The binder covers a patch on the bacterial enzyme 3-deoxy-D-manno-octulosonate 8-phosphate phosphatase, KdsC, made up of the target's N-terminal segment and several helices, loops and strands from later in its chain. The binder, a 73-residue minibinder, meets it with an N-terminal loop and two helices.

Target sequence: MNFSKQIRNFSQSCKKIKLLLFDCDGVLTDGRIVLGSNGLEMKFFSTVDGMGIKLWHDAGLIAGCITGRASEALEKRALELKFEELHQKIAKKDEVLAEIMKRRGLAADEIAYIGDDVNDLPVGIKVGLFFVPANHHVSVRPYADYILSTAGGEGVIREVVDIILSHQNLLEKVIFENYIRC

Starting binder: QIVPDLDDLDPGFLAKMERAVEEARRRLGDTEDERNFGVRANKAMKKLVYLNPETAPRMTEEELAEYFVEELR

Predicted starting complex, target first:
């Protein structure tokens, strides 16, 4: 069990992460969906998360989203932020996780996930770090590795990025190199 | 905030859980990659402690092994 000892604490787990996966509704958004005429569907995304993804990419790491819904708004946001993974209309999120792990050559301890409800548990129990937003459903709490101070749609991706990159000793470096000395 | 790490536990209790997990893996005939199994095992140990903070430290190694056989199936 030598590998389990290497991921036994939070800081050691952060240092191994290469891929950040997250849900859309209740994570990238506050979980509200606006539905209108002619198939109109709108979502509110946080610009703070947009900067989070840019810092994540500046550190050489990859990010993606797995969602049960189909959403053109999410597709546009994912293109804008250049997510390396986007999986929509997914019934069994853990099957997608397994496919990603195989295709990218990633082990479970190299993946972090952000999810807020029970349909995220099949992924959350199989990744190195499972983060939950401040407003997560109580049913997921026994499985969480970290409870975020930020609610969904209010910058949860940015909070996770700041945490992980800080433990990797990269947060200050990527800010300095890309935004101060660039 | 960080949900309590396994390293925050009594070392004797943690060692007992780790032995029980290894025994559970042997009983299951588990062939999963070591890194992936390690993730699932750590989650199972943390959940047991979270839900059973008073009783988990009092479980025997055999009781823990039986628990982890079911949990890690």
């Amino acid at each position: 069990m030598n590998f389990s000892k290497q991921i036994r604490n939070f800081s050691q787990s952060c240092k191994k992460i290469k891929l950040l996966l997250f849900d859309c509704d209740g994570v990238l958004t506050d979980g509200r969906i606006v539905l209108g005429s002619n198939g109109l569907e709108m979502k509110f995304f946080s610009t703070v998360d947009g900067m989070g993804i840019k810092l994540w990419h500046d550190a050489g790491l990859i990010a993606g989203c797995i969602t049960g819904r189909a959403s053109e708004a999410l597709e546009k946001r994912a293109l804008e932020l250049k997510f390396e993974e986007l999986h929509q209309k997914i019934a069994k999120k853990d099957e997608v996780l397994a496919e990603i792990m195989k295709r990218r050559g990633l082990a479970a301890d190299e993946i972090a996930y952000i999810g807020d409800d029970v349909n995220d548990l099949p992924v959350g129990i199989k990744v190195g770090l499972f983060f939950v937003p401040a407003n997560h459903h109580v049913s997921v709490r026994p499985y969480a590795d970290y409870i975020l101070s930020t609610a969904g749609g209010e910058g949860v991706i940015r909070e996770v990025v700041d945490i992980i990159l800080s433990h990797q000793n990269l947060l200050e470096k990527v800010i300095f190199e890309n935004y101060i000395r660039c | 905030q960080i949900v309590p790490d396994l390293d925050d536990l009594d070392p004797g209790f943690l060692a007992k859980m780790e032995r029980a997990v290894e025994e559970a893996r042997r009983r299951l005939g588990d062939t999963e990659d070591e890194r992936n199994f390690g993730v699932r095992a750590n989650k199972a140990m943390k959940k047991l402690v979270y839900l059973n903070p008073e009783t988990a430290p009092r479980m025997t190694e055999e009781e823990l092994a039986e628990y982890f056989v079911e949990e890690l199936r």

All structures and outcomes here are computed, and none is measured. Each round changes the binder and compares it with the parent sequence, the best design so far.

Round 1. Binder E22, in the first helix, touches target M1 and hydrogen-bonds to its backbone. Is E22->Y predicted to make a better binder?

Result: No, it is about the same. Tyrosine keeps the contact without the hydrogen bond, suggesting that this bond contributes little.

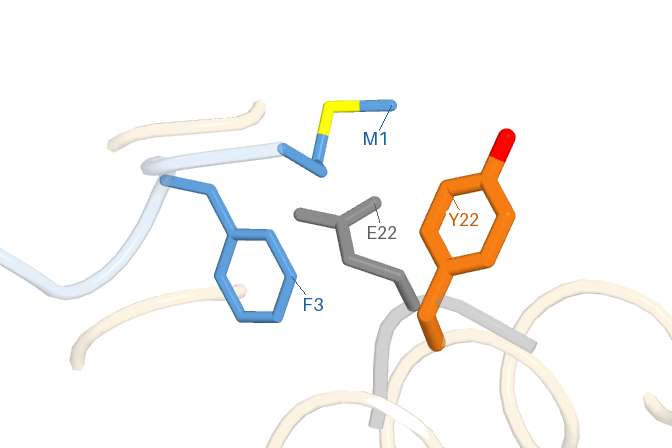
E22->Y beside target M1 and F3, with the old side chain gray, the new one orange and target residues blue. Throughout, dashed lines are the polar contacts of just the one model drawn; the discussion ignores those that don't recur across predictions.

Round 2. In the binder's second helix, R35 touches target F3 and A107 and forms salt bridges with D109 and E110. Binder N36 touches target A108 and hydrogen-bonds to its backbone. What does R35->E/N36->H do to predicted binding?

Result: It impairs it greatly. Glutamate puts a negative charge near target D109, and histidine meets M101 instead of A108. Charge repulsion is a likely cause, though the two changes cannot be separated.

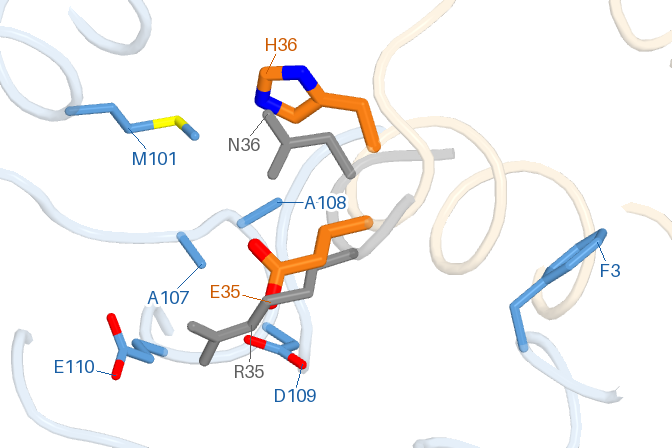
R35->E/N36->H with target A108, D109 and E110.

Round 3. Binder E34 and F37, in the second helix, touch target F3 and M1 respectively. Is E34->V/F37->E predicted to be beneficial, detrimental or neutral?

Result: Neutral. Valine still reaches target F3, while glutamate finds no lasting partner. The contact with M1 appears dispensable.

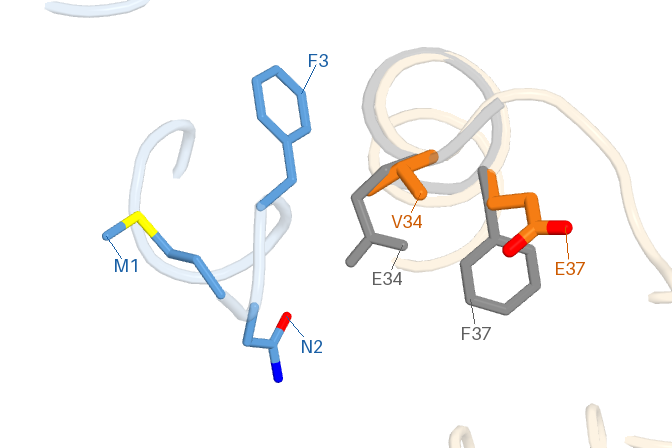
E34->V/F37->E near target M1, N2 and F3.

Round 4. Binder Q1 hydrogen-bonds to target I147, backbone to backbone. Does the Q1->I variant retain, exceed or fall short of the parent sequence's predicted binding?

Result: It retains it. The bond persists, probably because it needs no particular side chain.

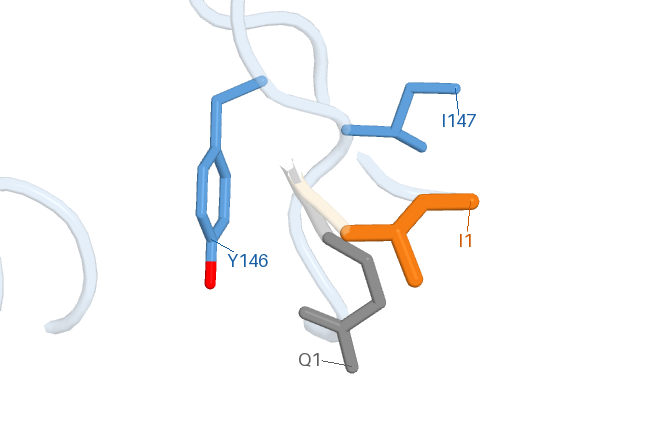
Q1->I beside target Y146 and I147.

Round 5. Binder L51, late in the second helix, rests against target P142. Is L51->P a good or bad idea for predicted binding?

Result: A bad idea, as computed binding drops. The contact with P142 disappears, and proline, lacking a backbone NH, may also distort the helix.

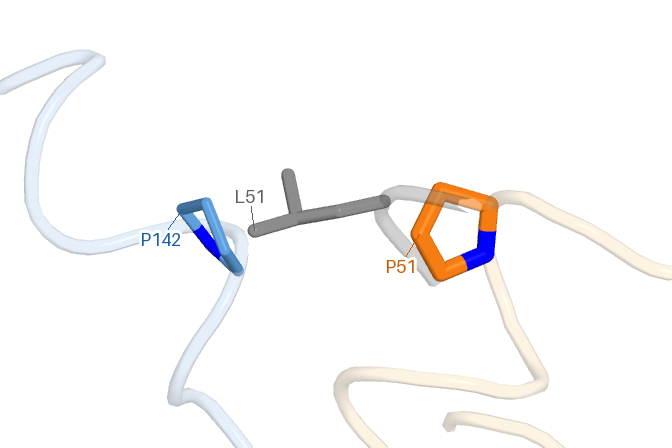
L51->P beside target P142.

Round 6. Binder N42, midway along the second helix, hydrogen-bonds to the backbone of target S4. Is N42->Q predicted to make a better binder?

Result: No, it makes little difference. The longer amide reaches the backbone of target R8 instead, apparently an even trade.

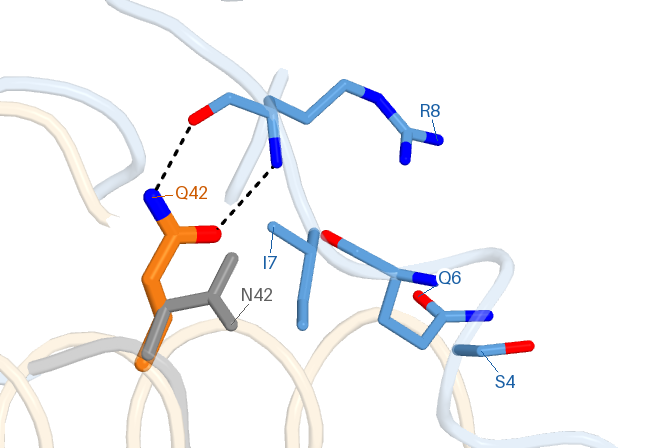
N42->Q near target S4 and R8.

Round 7. In the binder's opening loop, V3 touches target A144, D145 and I147, sharing a backbone hydrogen bond with D145. Binder D5 touches target N9 and F10 and bonds to the F10 backbone. What does V3->A/D5->E do to predicted binding?

Result: It improves it, and this variant becomes the parent sequence. Both hydrogen bonds survive, but alanine touches only target D145 and glutamate lies against only N9. Elsewhere, binder R40 meets target K126, as it also does in some neutral variants. The contacts do not explain the gain, and neither change can be credited alone.

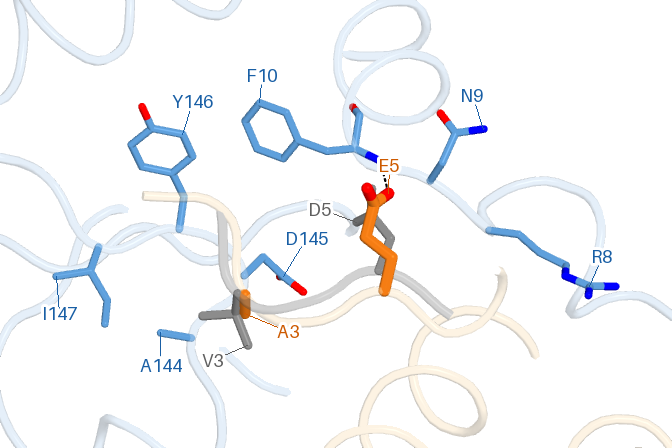
V3->A/D5->E with target N9, F10, D145 and I147.

Round 8. Binder K46, in the second helix, forms a salt bridge with target D145. Is K46->Y predicted to be beneficial, detrimental or neutral?

Result: Strongly detrimental. Tyrosine makes no stable contact with the target, and the lost charge pairing is the likely cost.

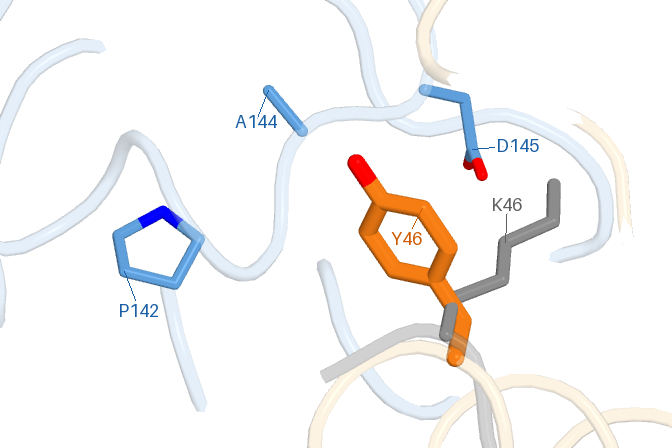
K46->Y near target P142, A144 and D145.

Round 9. Binder V39, in the second helix, nestles among target I7, A108, D109, K126, V127 and G128. Does V39->S retain, exceed or fall short of the parent sequence's predicted binding?

Result: It falls far short. Serine only grazes the pocket, and is probably too small and polar to replace valine's hydrophobic packing.

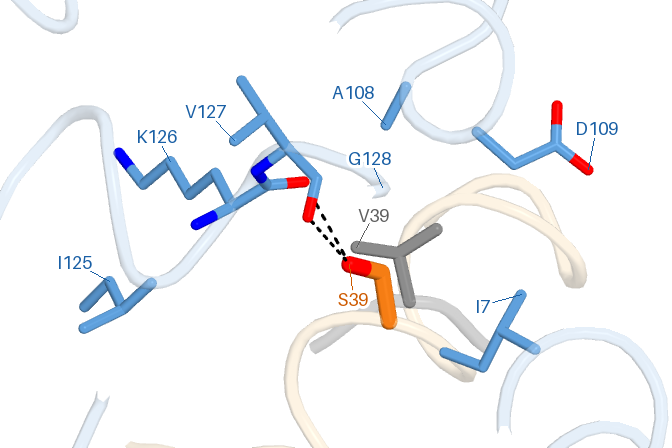
V39->S among target I7, A108, K126 and V127.

Round 10. Binder Y50, late in the second helix, lies against target P142. Is Y50->D a good or bad idea for predicted binding?

Result: A bad idea, with a large computed drop. Aspartate hardly reaches P142. Aromatic rings stack well against proline, and a short, charged side chain probably offers no substitute.

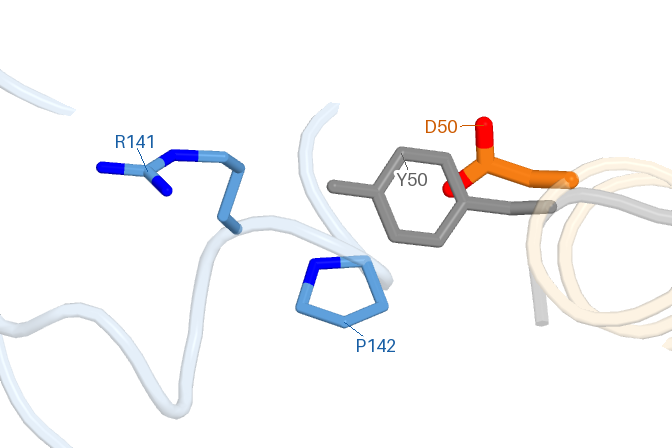
Y50->D beside target R141 and P142.

Round 11. Binder I2, in the opening loop, touches target F10 and Y146. Is I2->V predicted to make a better binder?

Result: No, it is much the same. Valine reaches both rings, so a slightly smaller hydrophobic group seems sufficient.

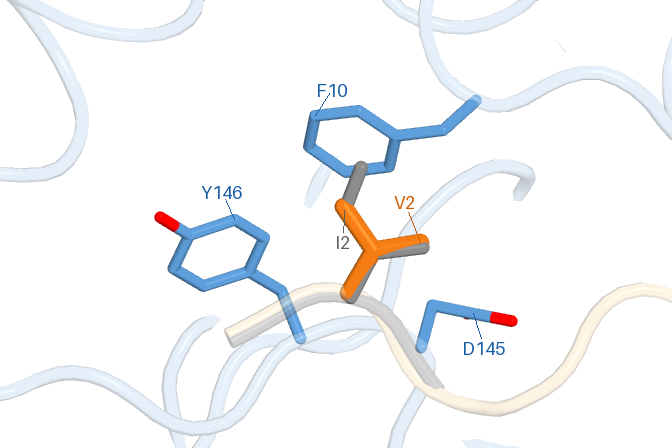
I2->V with target F10 and Y146.

Round 12. Binder K46 pairs with target D145 in the parent sequence. What does K46->H do to predicted binding?

Result: It impairs it. Histidine brushes target P142 and A144 but forms no salt bridge. Like tyrosine, it is mostly uncharged, which suggests that this position needs a positive charge.

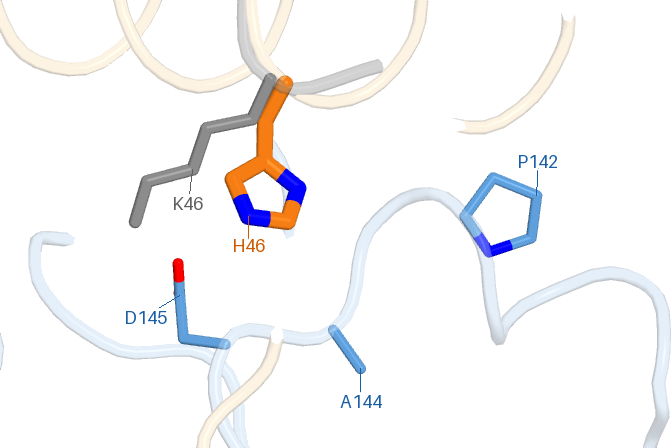
K46->H near target P142, A144 and D145.

Round 13. Binder D7, in the opening loop, touches target R8 and forms a salt bridge with it. Is D7->W predicted to be beneficial, detrimental or neutral?

Result: Neutral. Tryptophan gives up the bridge and only skims target I7 and Q12. Binder L6 and L14 gain contact with target I7, which may compensate.

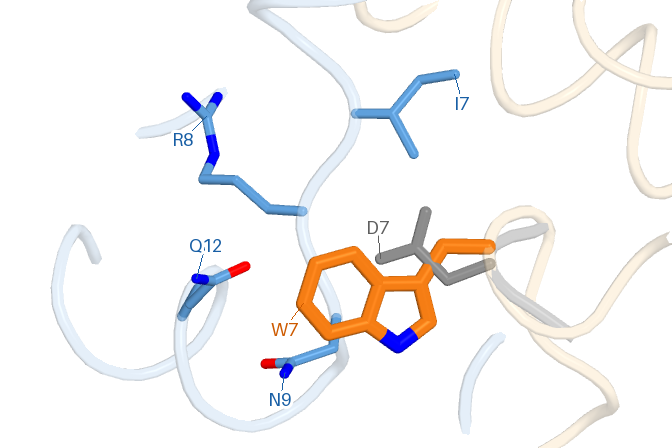
D7->W near target I7, R8 and Q12.

Round 14. Binder K43, in the second helix, touches target G124 and I125, bonds to the V127 backbone and forms a salt bridge with D145. Binder L51 rests on target P142. Does K43->R/L51->A retain, exceed or fall short of the parent sequence's predicted binding?

Result: It falls short. Arginine keeps the bridge and adds hydrogen bonds to the backbones of target G124, I125 and Y143, while alanine loses P142. That loss echoes L51->P and may explain the decline, but arginine could also be responsible.

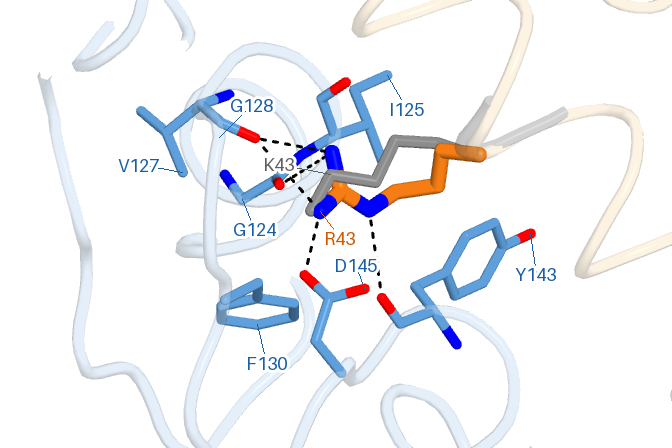
K43->R with target G124, I125, V127, Y143 and D145.

Round 15. Binder N36 touches target A108 and hydrogen-bonds to its backbone. Is N36->D a good or bad idea for predicted binding?

Result: A good idea. Computed binding improves, and this variant becomes the parent sequence. Aspartate keeps the same contacts, while binder L6 and N42 pick up target R8. A carboxylate may accept the backbone hydrogen bond more strongly than an amide, though the contacts alone do not settle the cause.

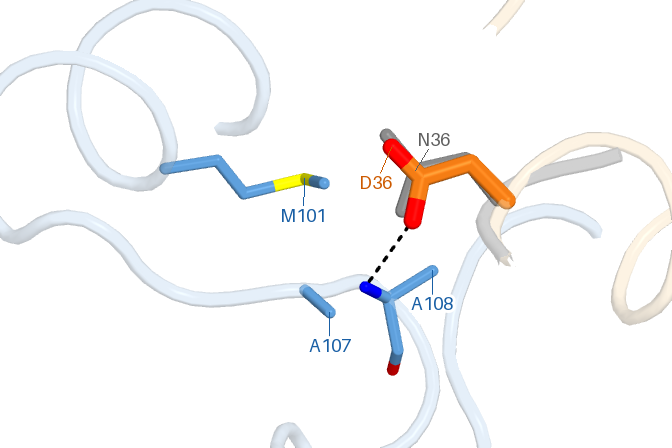
N36->D near target M101, A107 and A108.

Round 16. Binder N42 now hydrogen-bonds to target R8. Is N42->D predicted to make a better binder?

Result: No, a worse one. Aspartate gains a salt bridge with target R8 and bonds to the backbones of Q6 and I7, but binder E18 loses target F3 and binder E34 loses target N2. Since glutamine was tolerated here, the cost may lie in burying a charge or shifting the target's N-terminal segment.

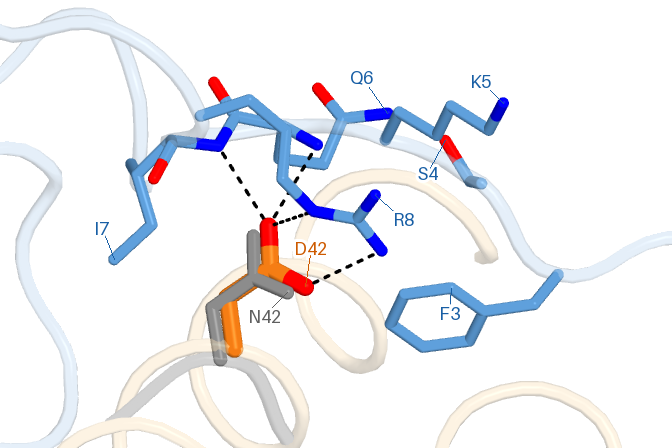
N42->D with target Q6, I7 and R8.

Round 17. Binder A41, within the second helix, makes only glancing contact with target F3. What does A41->G do to predicted binding?

Result: It impairs it greatly, and the variant cannot be placed reliably on the target. Its contacts are therefore unknown, but glycine may destabilize the helix that carries much of the interface.

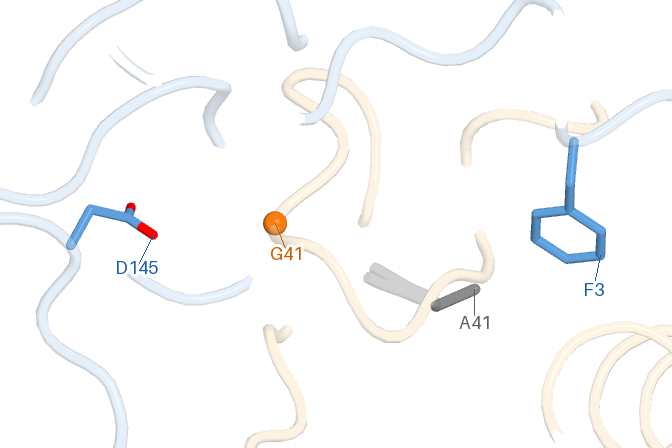
A41->G near target F3 and D145, with the variant overlaid on the parent sequence's pose.

The best design overall carries V3->A/D5->E/N36->D. It is predicted to bind better than the starting binder, and its interface is modelled with confidence.

Final binder: QIAPELDDLDPGFLAKMERAVEEARRRLGDTEDERDFGVRANKAMKKLVYLNPETAPRMTEEELAEYFVEELR

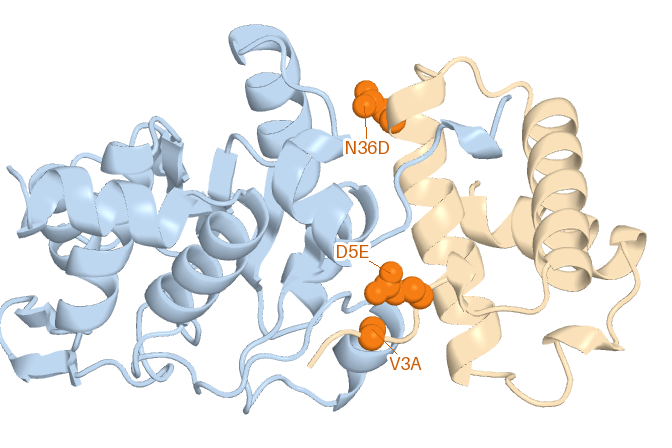
The final complex, with the target pale blue, the binder pale orange and side chains that differ from the start as orange spheres.

For this target, the predictions favor an intact second helix carrying most of the interface. It needs a hydrophobic V39 in the pocket by target A108 and V127, a positive K46 facing target D145, and an aromatic Y50 against target P142, with the nonpolar L51 alongside. Binder R35, facing target D109 and E110, and K43, facing D145, look worth keeping, although each was changed only as part of a pair. Aspartate is preferred at binder position 36 and a neutral amide at 42.

In the binder's opening loop, the predictions favor A3 and E5 together, with backbone bonds to the target preserved and a branched hydrophobic residue at position 2. Binder positions 1, 7, 22, 34 and 37 tolerate the substitutions tried. The predictions argue against glycine or proline in the second helix, small polar residues at its hydrophobic contacts, and removing or reversing the positive charges that face the target's acidic side chains.